Interviewer: The target is the phage head closure protein: MKAGQLRDRITILKREITQKPHGGEKYSWKDFITVRATVKFASGKYEETNMEYAHNQVNKVTIYYRSAIKREMRVRYNNEVYQINSINPDQANNMMTLTIELVNE

The starting antibody Fv is: VH: QITLKESGPTLVKPTQTLTLTCTFSGFSSGVSEIDASWIRQPPGKALEWLALIDKNGFKRNNPSLKSRLTVTKDTSKNQVVLTMTNMDPVDTATYYCARVSPSENFDYWGQGTLVTVSS VL: DIQMTQSPSSLSTSVGDRVTITCRASQGIFKYLAWYQQKPGKAPKLLIYEAKKLQSGVASRFSGSGSGTDFTFTISSLQPEDVATYFCQQYDDPIFTFGQGTKLEIK

Structure prediction before any mutation:
């Protein structure tokens, strides 16, 4: 039970929807919460075309379990924004792991 | 209007199991959508967090109390239930239930119930 | 566990005075600190969250500041109804911990 060594911080972003005057929708991303985390970078990608870029991408983030964090939210770390591809809870250790992917837009 | 009310015995003998119930009223979605926590305050001392159960059924207990704590929901009665085993006089305290906000502070509290543990 | 240490443990001052209470965390907790007011025989009431944000329905004379490890709670002009014990709480670490409290009285 050694989950207490979360030495990084990440910021979870939540989509905020504003209805335009004519009935359309506008989306923006707002900071929701900044949490302690352990980040794991992608590895074994030196053989691919974008190897230097892959070395700078966070692949997984482990945080304390928080039910308010949803798959449609995003993660900001080191000024890069990532989408959440999956959330894997580990209730026994009060943790969860986010599998994330850099957002190009 | 959300209100919380604790209920249960006010006197417990050492070694007995305490069961406390928190009843939630005035919420639109039922207790199944509420994150809830138990906190206690010994007379004249600081608050101590005990346990949490979230809307997804994940539970977290204060490790200082080991496996003495069980928290459950009874959605049919809009209740959250705390069970604490092997009570001891040092467990004498006012026991509160609280709603846990999405940011994990405690934004609604019950009035509390004093539980005295003595022979 | 993150220890929360409040200062002073008690304070006696006059109506209209500025009151300052401090809270120190044993580790950095970013901005995830709450302040509660507890009147005798009553449950705590949330006043301030995220170190400086005022909870809805709370009087503007209450304020908070700080980040990291050092936090301050202020009552700009003490009112008679503010006699209470005040607690800080960290909620950055999921093992939630509270300060020991500051008892506020009127001279």
């Amino acid at each position: 039970m050694k989950a207490g060594q979360l030495r990084d911080r990440i910021t979870i972003l939540k989509r905020e929807i504003t209805q335009k005057p004519h009935g359309g929708e506008k989306y923006s991303w707002k900071d929701f919460i900044t949490v302690r985390a352990t980040v794991k970078f992608a590895s074994g990608k030196y053989e691919e075309t974008n190897m230097e870029y892959a070395h700078n991408q966070v692949n997984k983030v482990t945080i304390y379990y928080r039910s308010a964090i949803k798959r449609e939210m995003r993660v900001r770390y080191n000024n890069e924004v990532y989408q959440i591809n999956s959330i894997n809870p580990d209730q026994a250790n009060n943790m969860m792991t986010l599998t994330i992917e850099l957002v190009n837009e | 209007q959300i209100t919380l009310k604790e209920s249960g015995p006010t006197l417990v003998k050492p070694t007995q199991t305490l069961t406390l119930t928190c009843t939630f009223s005035g919420f639109s979605s039922g207790v199944s959508e509420i994150d809830a926590s138990w906190i206690r305050q010994p007379p004249g001392k600081a608050l101590e967090w005990l346990a949490l159960i979230d809307k997804n059924g994940f539970k977290r207990n204060n490790p200082s109390l080991k496996s003495r704590l069980t928290v459950t929901k009874d959605t049919s009665k809009n209740q959250v239930v705390l069970t604490m085993t092997n009570m001891d006089p040092v467990d004498t305290a006012t026991y509160y239930c609280a709603r846990v906000s999405p940011s994990e502070n405690f934004d609604y509290w019950g009035q509390g119930t004093l539980v005295t543990v003595s022979s | 566990d993150i220890q929360m240490t409040q200062s002073p443990s008690s304070l006696s001052t006059s109506v209209g005075d500025r009151v300052t209470i401090t809270c120190r965390a044993s580790q950095g907790i970013f901005k995830y600190l709450a302040w509660y007011q507890q009147k005798p025989g009553k449950a705590p009431k949330l006043l301030i969250y995220e170190a400086k944000k005022l909870q809805s329905g709370v009087a503007s004379r209450f304020s908070g500041s700080g980040s990291g490890t050092d936090f301050t709670f202020t009552i700009s002009s003490l009112q008679p109804e503010d006699v209470a014990t005040y607690f800080c709480q960290q909620y950055d670490d999921p093992i939630f911990t509270f300060g020991q409290g500051t008892k506020l009285e009127i001279k």

Designer: All structures and binding outcomes here are computed, not measured.

Interviewer: Numbering sequentially along each chain, the first step is heavy-chain F58L + light-chain Y32L. F58 rests against target Y65 and Q91; Y32 covers target I33 and T34 and hydrogen-bonds to the T34 backbone. Is the variant stronger or weaker than its parent, the best design so far?

Designer: Far weaker, by prediction, with no reliable pose. Leucine may not replace what an aromatic ring supplies, but either swap could be responsible. The parent stays.

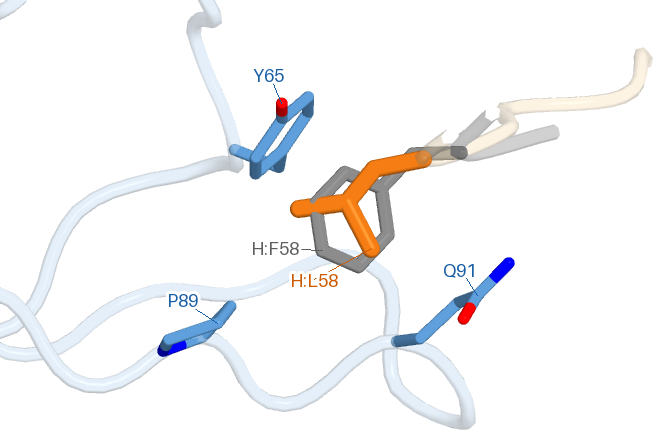
Heavy-chain F58L is shown with the old side chain gray, the new one orange, and target Y65, P89 and Q91 blue. Only one of the repeated predictions is pictured each time, with dashes for its possible hydrogen bonds; the description keeps to bonds found in a majority of the models.

Interviewer: Heavy-chain F58H + R60H changes that phenylalanine again, along with an arginine lying against target N94. Is it positive, negative or null for affinity?

Designer: Strongly negative, the prediction says, so neither is kept. The binding geometry is uncertain. Histidine is more polar than phenylalanine and shorter than arginine, so either contact could suffer.

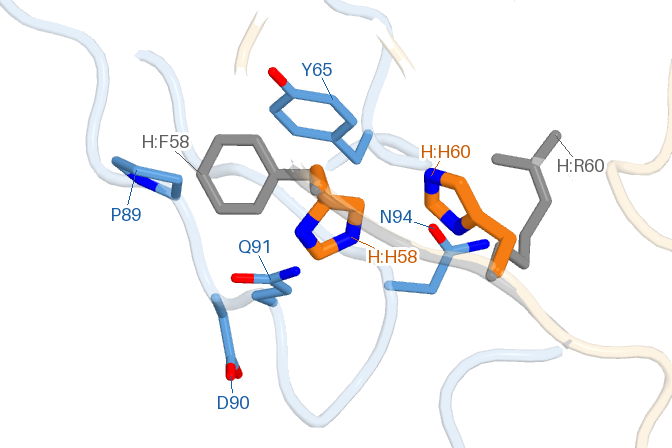
Heavy-chain F58H + R60H is overlaid on the parent's pose near target Y65, Q91 and N94.

Interviewer: In heavy-chain G57S + E104L, the glycine has no stable target contact and the glutamate forms a salt bridge with target R66. Is the pair deleterious?

Designer: No, it is predicted to be neutral, and the parent stays. L104 only grazes R66, S57 makes no lasting contact, and heavy-chain R60 loses target N94. The salt bridge appears dispensable.

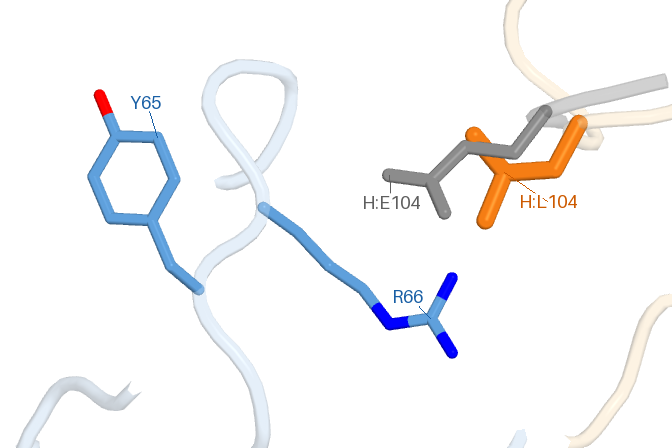
Heavy-chain E104L is shown beside target Y65 and R66.

Interviewer: Next is light-chain G28D + Y91Q. G28 makes a backbone hydrogen bond to target R36, and Y91 brushes target R66. Would this variant be preferred over the parent?

Designer: No; neither is expected to bind better, so the parent remains. D28 keeps the backbone bond and adds a salt bridge to target R9, while Q91 still brushes R66. The new charge pairing may only repay the cost of shedding water.

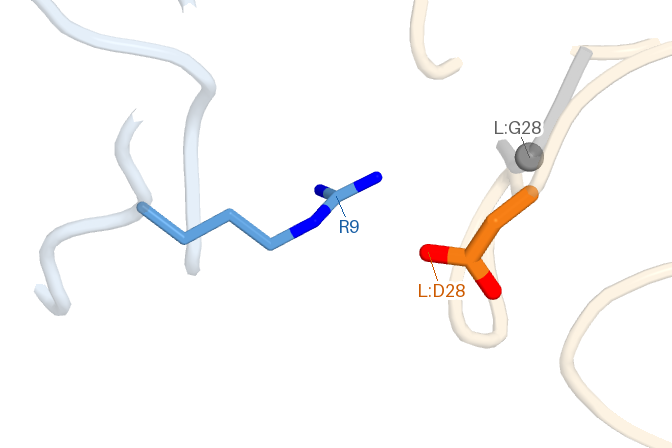
Light-chain G28D is shown with target R9.

Interviewer: What about light-chain F30S + D92E? F30 lies against target R9 and T34; D92 forms salt bridges with target R9 and R36 and presses against the latter. Stronger or weaker?

Designer: Much weaker in the prediction, and both are dropped. No dependable pose emerges. Glutamate keeps the charge but may be too long for the arginine pair, though the lost ring could also matter.

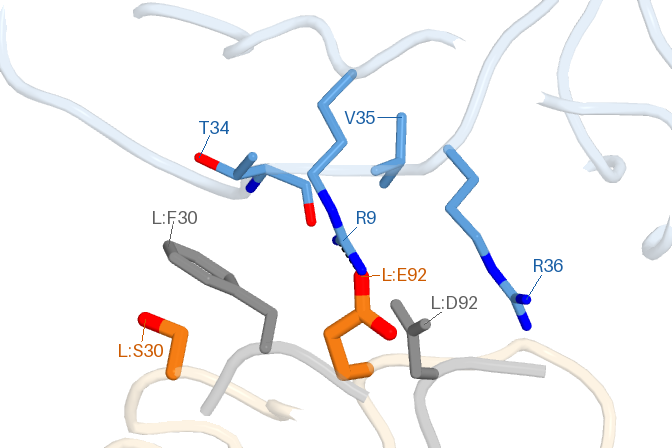
Light-chain F30S + D92E is shown near target R9, T34 and R36.

Interviewer: Rate heavy-chain D35I + light-chain P94L. The aspartate just reaches target S67, and the proline sits against target Y64.

Designer: Strongly negative for predicted affinity, so the parent stands. The variant cannot be placed with confidence. Proline may hold CDR-L3 in shape, or the aspartate's surroundings may need a polar group; this pair cannot separate the two.

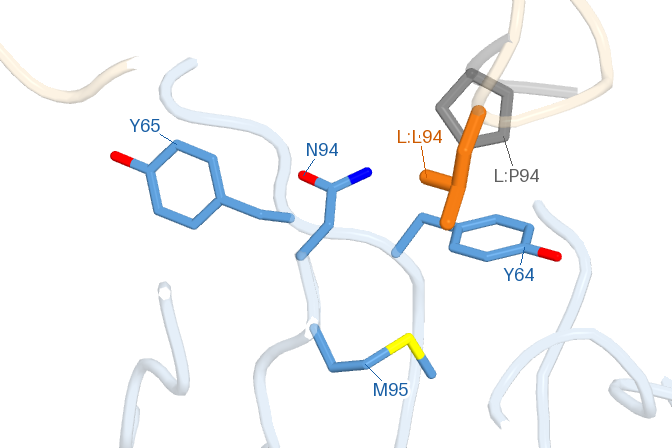
Light-chain P94L is overlaid on the parent's pose near target Y64, Y65 and N94.

Interviewer: Light-chain Y91W + D92F replaces the tyrosine grazing target R66 and the aspartate bridging target R9 and R36. Is that deleterious?

Designer: Yes, severely, as modelled, and it is set aside. There is no trustworthy pose, but phenylalanine cannot balance the arginines' charge, which is a plausible cause. The bulkier tryptophan may contribute.

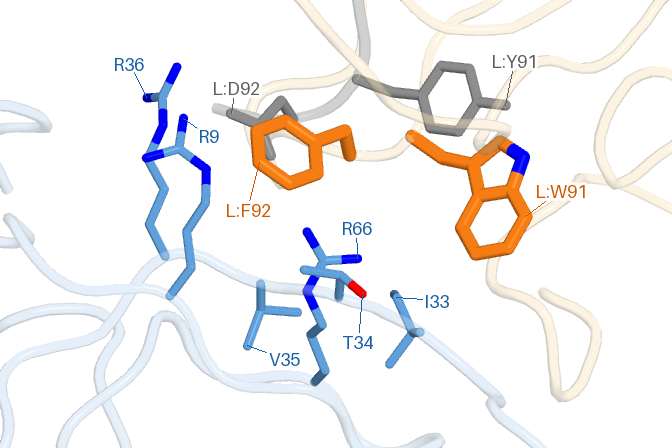
Light-chain Y91W + D92F is shown with target R9, R36 and R66.

Interviewer: Light-chain D92W + D93W changes the same bridging aspartate and its neighbour, which skims target Y64. Would this be preferred?

Designer: No, the parent is predicted to bind far better and stays. The variant's contacts are unresolved. Every pair that replaces light-chain D92 has now fared badly, pointing to that aspartate, although it is never changed alone.

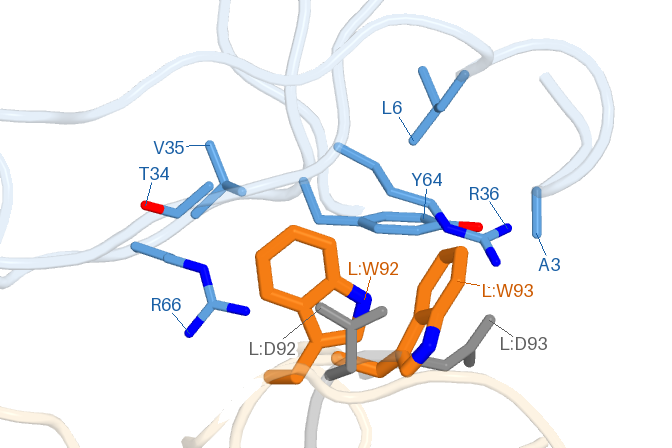
Light-chain D92W + D93W is shown among target A3, R36 and Y64.

Interviewer: Now take heavy-chain F58L + light-chain I29Y. F58 meets target Y65 and Q91, while I29 scarcely reaches target R9. Stronger or weaker?

Designer: Far weaker, as computed, so the parent is unchanged. No clear pose is available. Another loss involving heavy-chain F58 suggests its flat, nonpolar ring matters, though tyrosine at light-chain 29 could also distort CDR-L1.

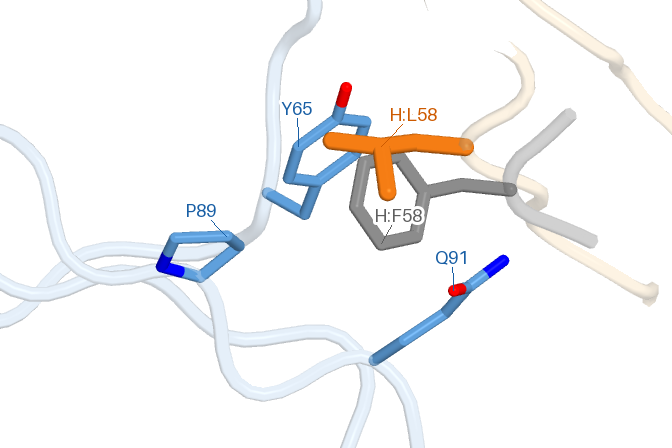
Heavy-chain F58L is shown against target Y65, P89 and Q91.

Interviewer: How do you rate heavy-chain G57A + light-chain Y91E? The glycine has no regular partner on the target, and the tyrosine lightly touches target R66.

Designer: Negative for predicted affinity, though less so than the other losses, and neither is kept. The pose is uncertain, and the sparse original contacts don't explain the result.

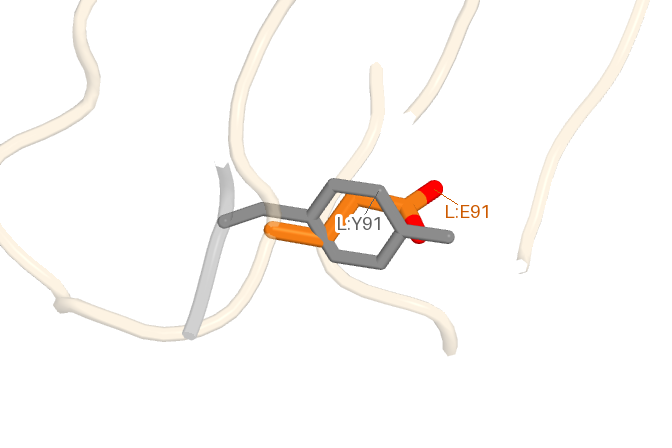
Light-chain Y91E is shown with no target residue close enough to draw.

Interviewer: Heavy-chain D35L + D54N changes one aspartate that grazes target S67 and another that leans on target Y65. Is it deleterious?

Designer: Yes, the predicted loss is large, and the parent stays. Without a reliable pose, the cause is unclear. Both pairs with a hydrophobic residue at heavy-chain 35 do poorly, hinting at a polar preference, but the charge at 54 could matter too.

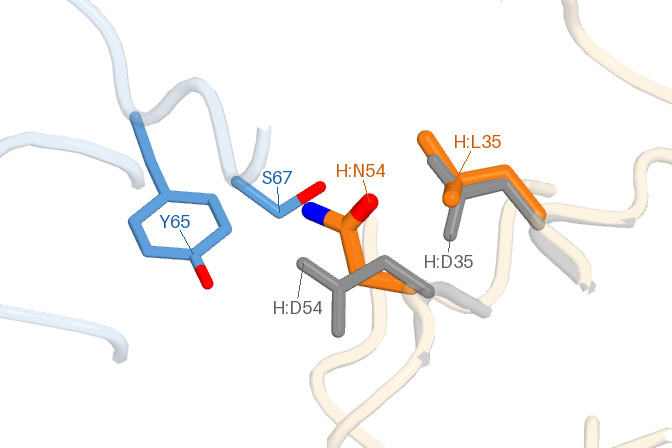
Heavy-chain D35L + D54N is overlaid on the parent's pose beside target Y65 and S67.

Interviewer: In heavy-chain N56M + E104D, the asparagine hydrogen-bonds to target Y65 and the glutamate pairs with target R66. Would the variant be preferred?

Designer: No, the parent is expected to bind much better and is retained. The variant has no settled placement. Since position 104 tolerates leucine, losing the N56 hydrogen bond seems the likelier cause, though the shorter acid isn't ruled out.

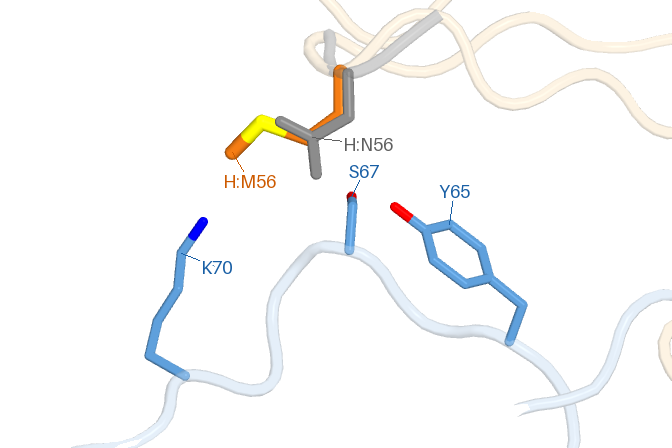
Heavy-chain N56M is overlaid on the parent's pose near target Y65, S67 and K70.

Interviewer: Consider heavy-chain S103Y + light-chain D93W. The serine makes no consistent target contact, and the aspartate skims target Y64. Stronger or weaker?

Designer: Stronger, by prediction, and this becomes the parent. Y103 lies against target F32 and I33, while W93 spreads over target M1, K2, A3, L6 and R36. Elsewhere, heavy-chain R60 gains target Y64, heavy-chain P102 gains target F32, and light-chain I2 gains target A3.

The large rings probably bury surface that the small side chains leave open, though neither can be credited alone. D93W also appears in the unfavorable pair with D92W, which strengthens the case against replacing light-chain D92.

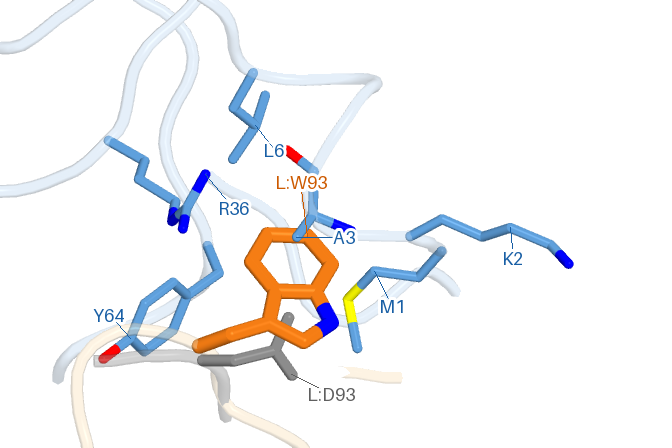
Light-chain D93W is shown with target M1, K2, A3, L6, R36 and Y64.

Interviewer: Rate light-chain Y32N + I95F. The tyrosine covers target I33 and T34 and bonds to the T34 backbone; the isoleucine has no persistent target contact.

Designer: Positive for predicted affinity, and both carry forward. N32 keeps the backbone hydrogen bond without the ring's packing, and F95 has no stable target contact. Heavy-chain D35 and K55 gain hydrogen bonds to target S67, and light-chain Y91 gains a backbone hydrogen bond to target R66. Light-chain W93 loses target L6.

Position 32 may need hydrogen bonding more than a ring, which would fit the earlier loss with leucine. F95 might also help indirectly by adjusting how the loops sit.

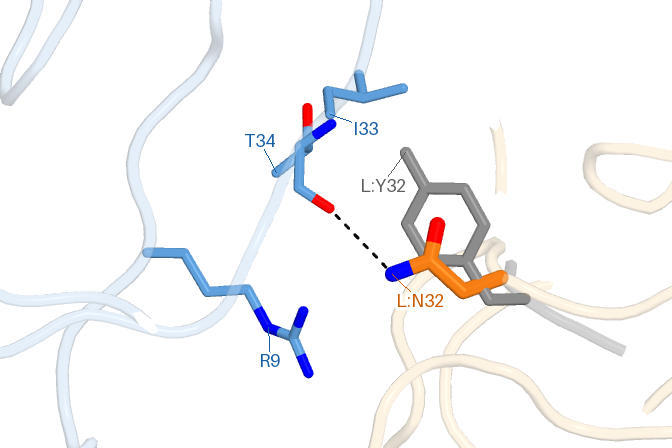
Light-chain Y32N is shown beside target R9, I33 and T34.

Interviewer: Next comes heavy-chain F58G + R60D. In this parent, F58 rests on target Y65, P89 and Q91, while R60 brushes target Y64, Y65 and N94. Is the pair deleterious?

Designer: Yes, heavily so in the prediction, and it is discarded. No convincing pose results. Glycine removes the ring and may loosen the loop, consistent with the other losses at 58, although reversing the charge at 60 could add to the damage.

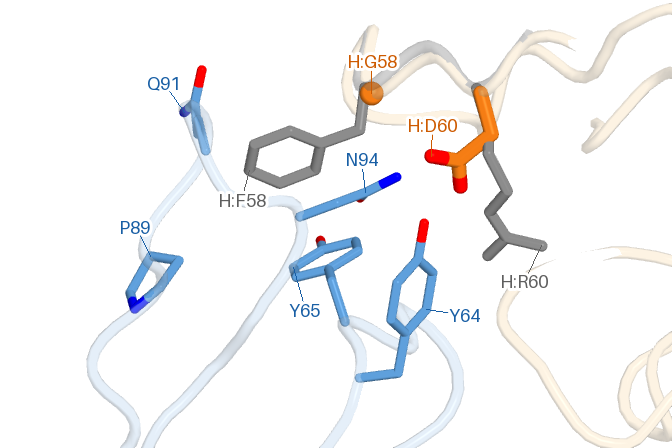
Heavy-chain F58G + R60D is overlaid on the parent's pose near target Y64, Y65, P89, Q91 and N94.

Interviewer: In heavy-chain P102D + light-chain F30S, the proline contacts target F32 and the phenylalanine lies against target R9 and T34. Would this be preferred?

Designer: Yes, it is predicted to bind better and becomes the parent. D102 keeps F32 and adds target A68. S30 only grazes R9 and T34, while light-chain N32 now settles against target I33.

The aspartate may suit the positive charge of nearby target K14, though its effect isn't isolated. F30S is tolerable here, making D92E the likelier culprit in the earlier light-chain pair, albeit on a different parent.

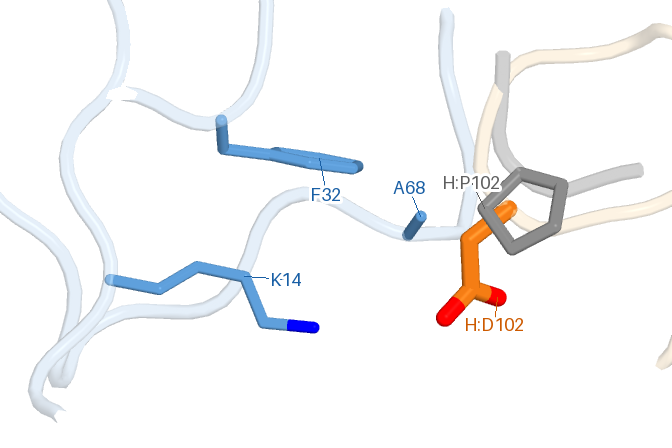
Heavy-chain P102D is shown with target K14, F32 and A68.

Interviewer: Heavy-chain G57D + light-chain G28E replaces two glycines. The first now just reaches target Q91, and the second makes backbone hydrogen bonds to target R9 and R36. Stronger or weaker?

Designer: Neither; it is predicted to be about on par, so the parent stays. D57 has no lasting contact. E28 keeps the backbone bonds and adds a salt bridge to R9. As with aspartate there, the extra charge pair brings no evident benefit.

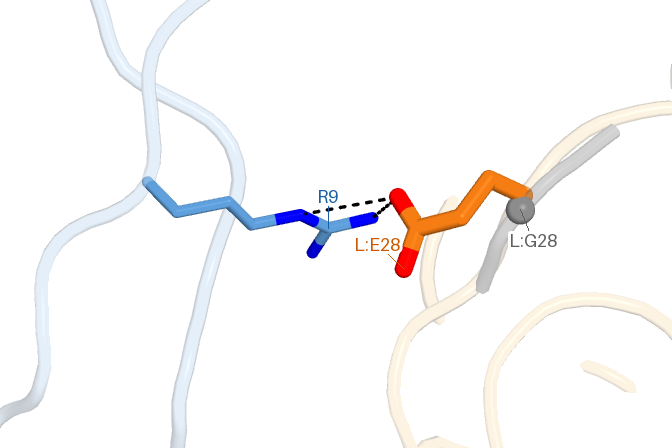
Light-chain G28E is shown next to target R9.

Interviewer: Rate heavy-chain D102K + light-chain P94I. The aspartate sits against target F32 and A68, and the proline against target Y64.

Designer: Strongly negative, as computed, so neither is kept. K102 retains F32 but loses A68 and brings a positive charge close to target K14. I94 still meets Y64. Heavy-chain D35 and D54 lose their contacts with target S67, and heavy-chain Y103 loses a backbone hydrogen bond to target R66. New packing, of heavy-chain E104 on R66 and light-chain W93 on target L6, doesn't compensate.

Repulsion between the lysines is a plausible cause, but both pairs that remove light-chain P94 fare badly, so loop shape may matter too.

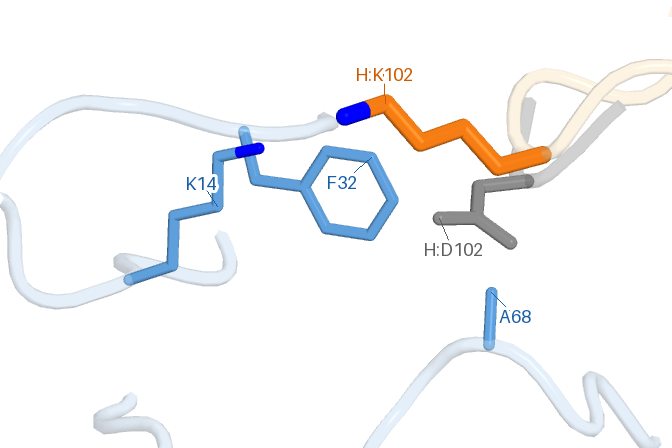
Heavy-chain D102K is shown with target K14, F32 and A68.

Interviewer: Which design is best overall?

Designer: The one carrying heavy-chain P102D + S103Y and light-chain F30S + Y32N + D93W + I95F. It is predicted to bind far better than the start, with a confidently modelled interface. Its sequence is: VH: QITLKESGPTLVKPTQTLTLTCTFSGFSSGVSEIDASWIRQPPGKALEWLALIDKNGFKRNNPSLKSRLTVTKDTSKNQVVLTMTNMDPVDTATYYCARVSDYENFDYWGQGTLVTVSS VL: DIQMTQSPSSLSTSVGDRVTITCRASQGISKNLAWYQQKPGKAPKLLIYEAKKLQSGVASRFSGSGSGTDFTFTISSLQPEDVATYFCQQYDWPFFTFGQGTKLEIK

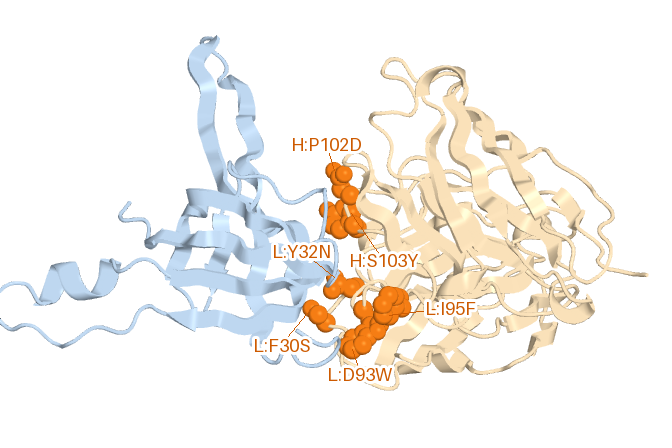
The final complex is shown with the target pale blue, the binder pale orange, and side chains that differ from the start as orange spheres.

Interviewer: What does this target want from a binder?

Designer: The swaps come in pairs, so preferences at single positions are inferences. On the light chain, the predictions favor aspartate at 92 to pair with target R9 and R36, a large aromatic at 93 against target A3 and Y64, and proline at 94 beside Y64. Position 32 appears to need a side chain that hydrogen-bonds to the target T34 backbone.

On the heavy chain, they favor phenylalanine at 58 against target Y65, P89 and Q91, an aromatic at 103 over target F32 and I33, and aspartate at 102 near target K14. They also favor keeping the polar heavy-chain residues D35, D54 and N56 around target Y65 and S67.

The predictions argue against replacing heavy-chain F58 or light-chain D92, even conservatively, and against removing light-chain P94. A hydrophobic residue at heavy-chain 35 or a positive charge at heavy-chain 102 also looks unfavorable. Salt bridges seem to count only in particular places: variants that add one at light-chain 28 or remove one at heavy-chain 104 leave predicted binding about the same.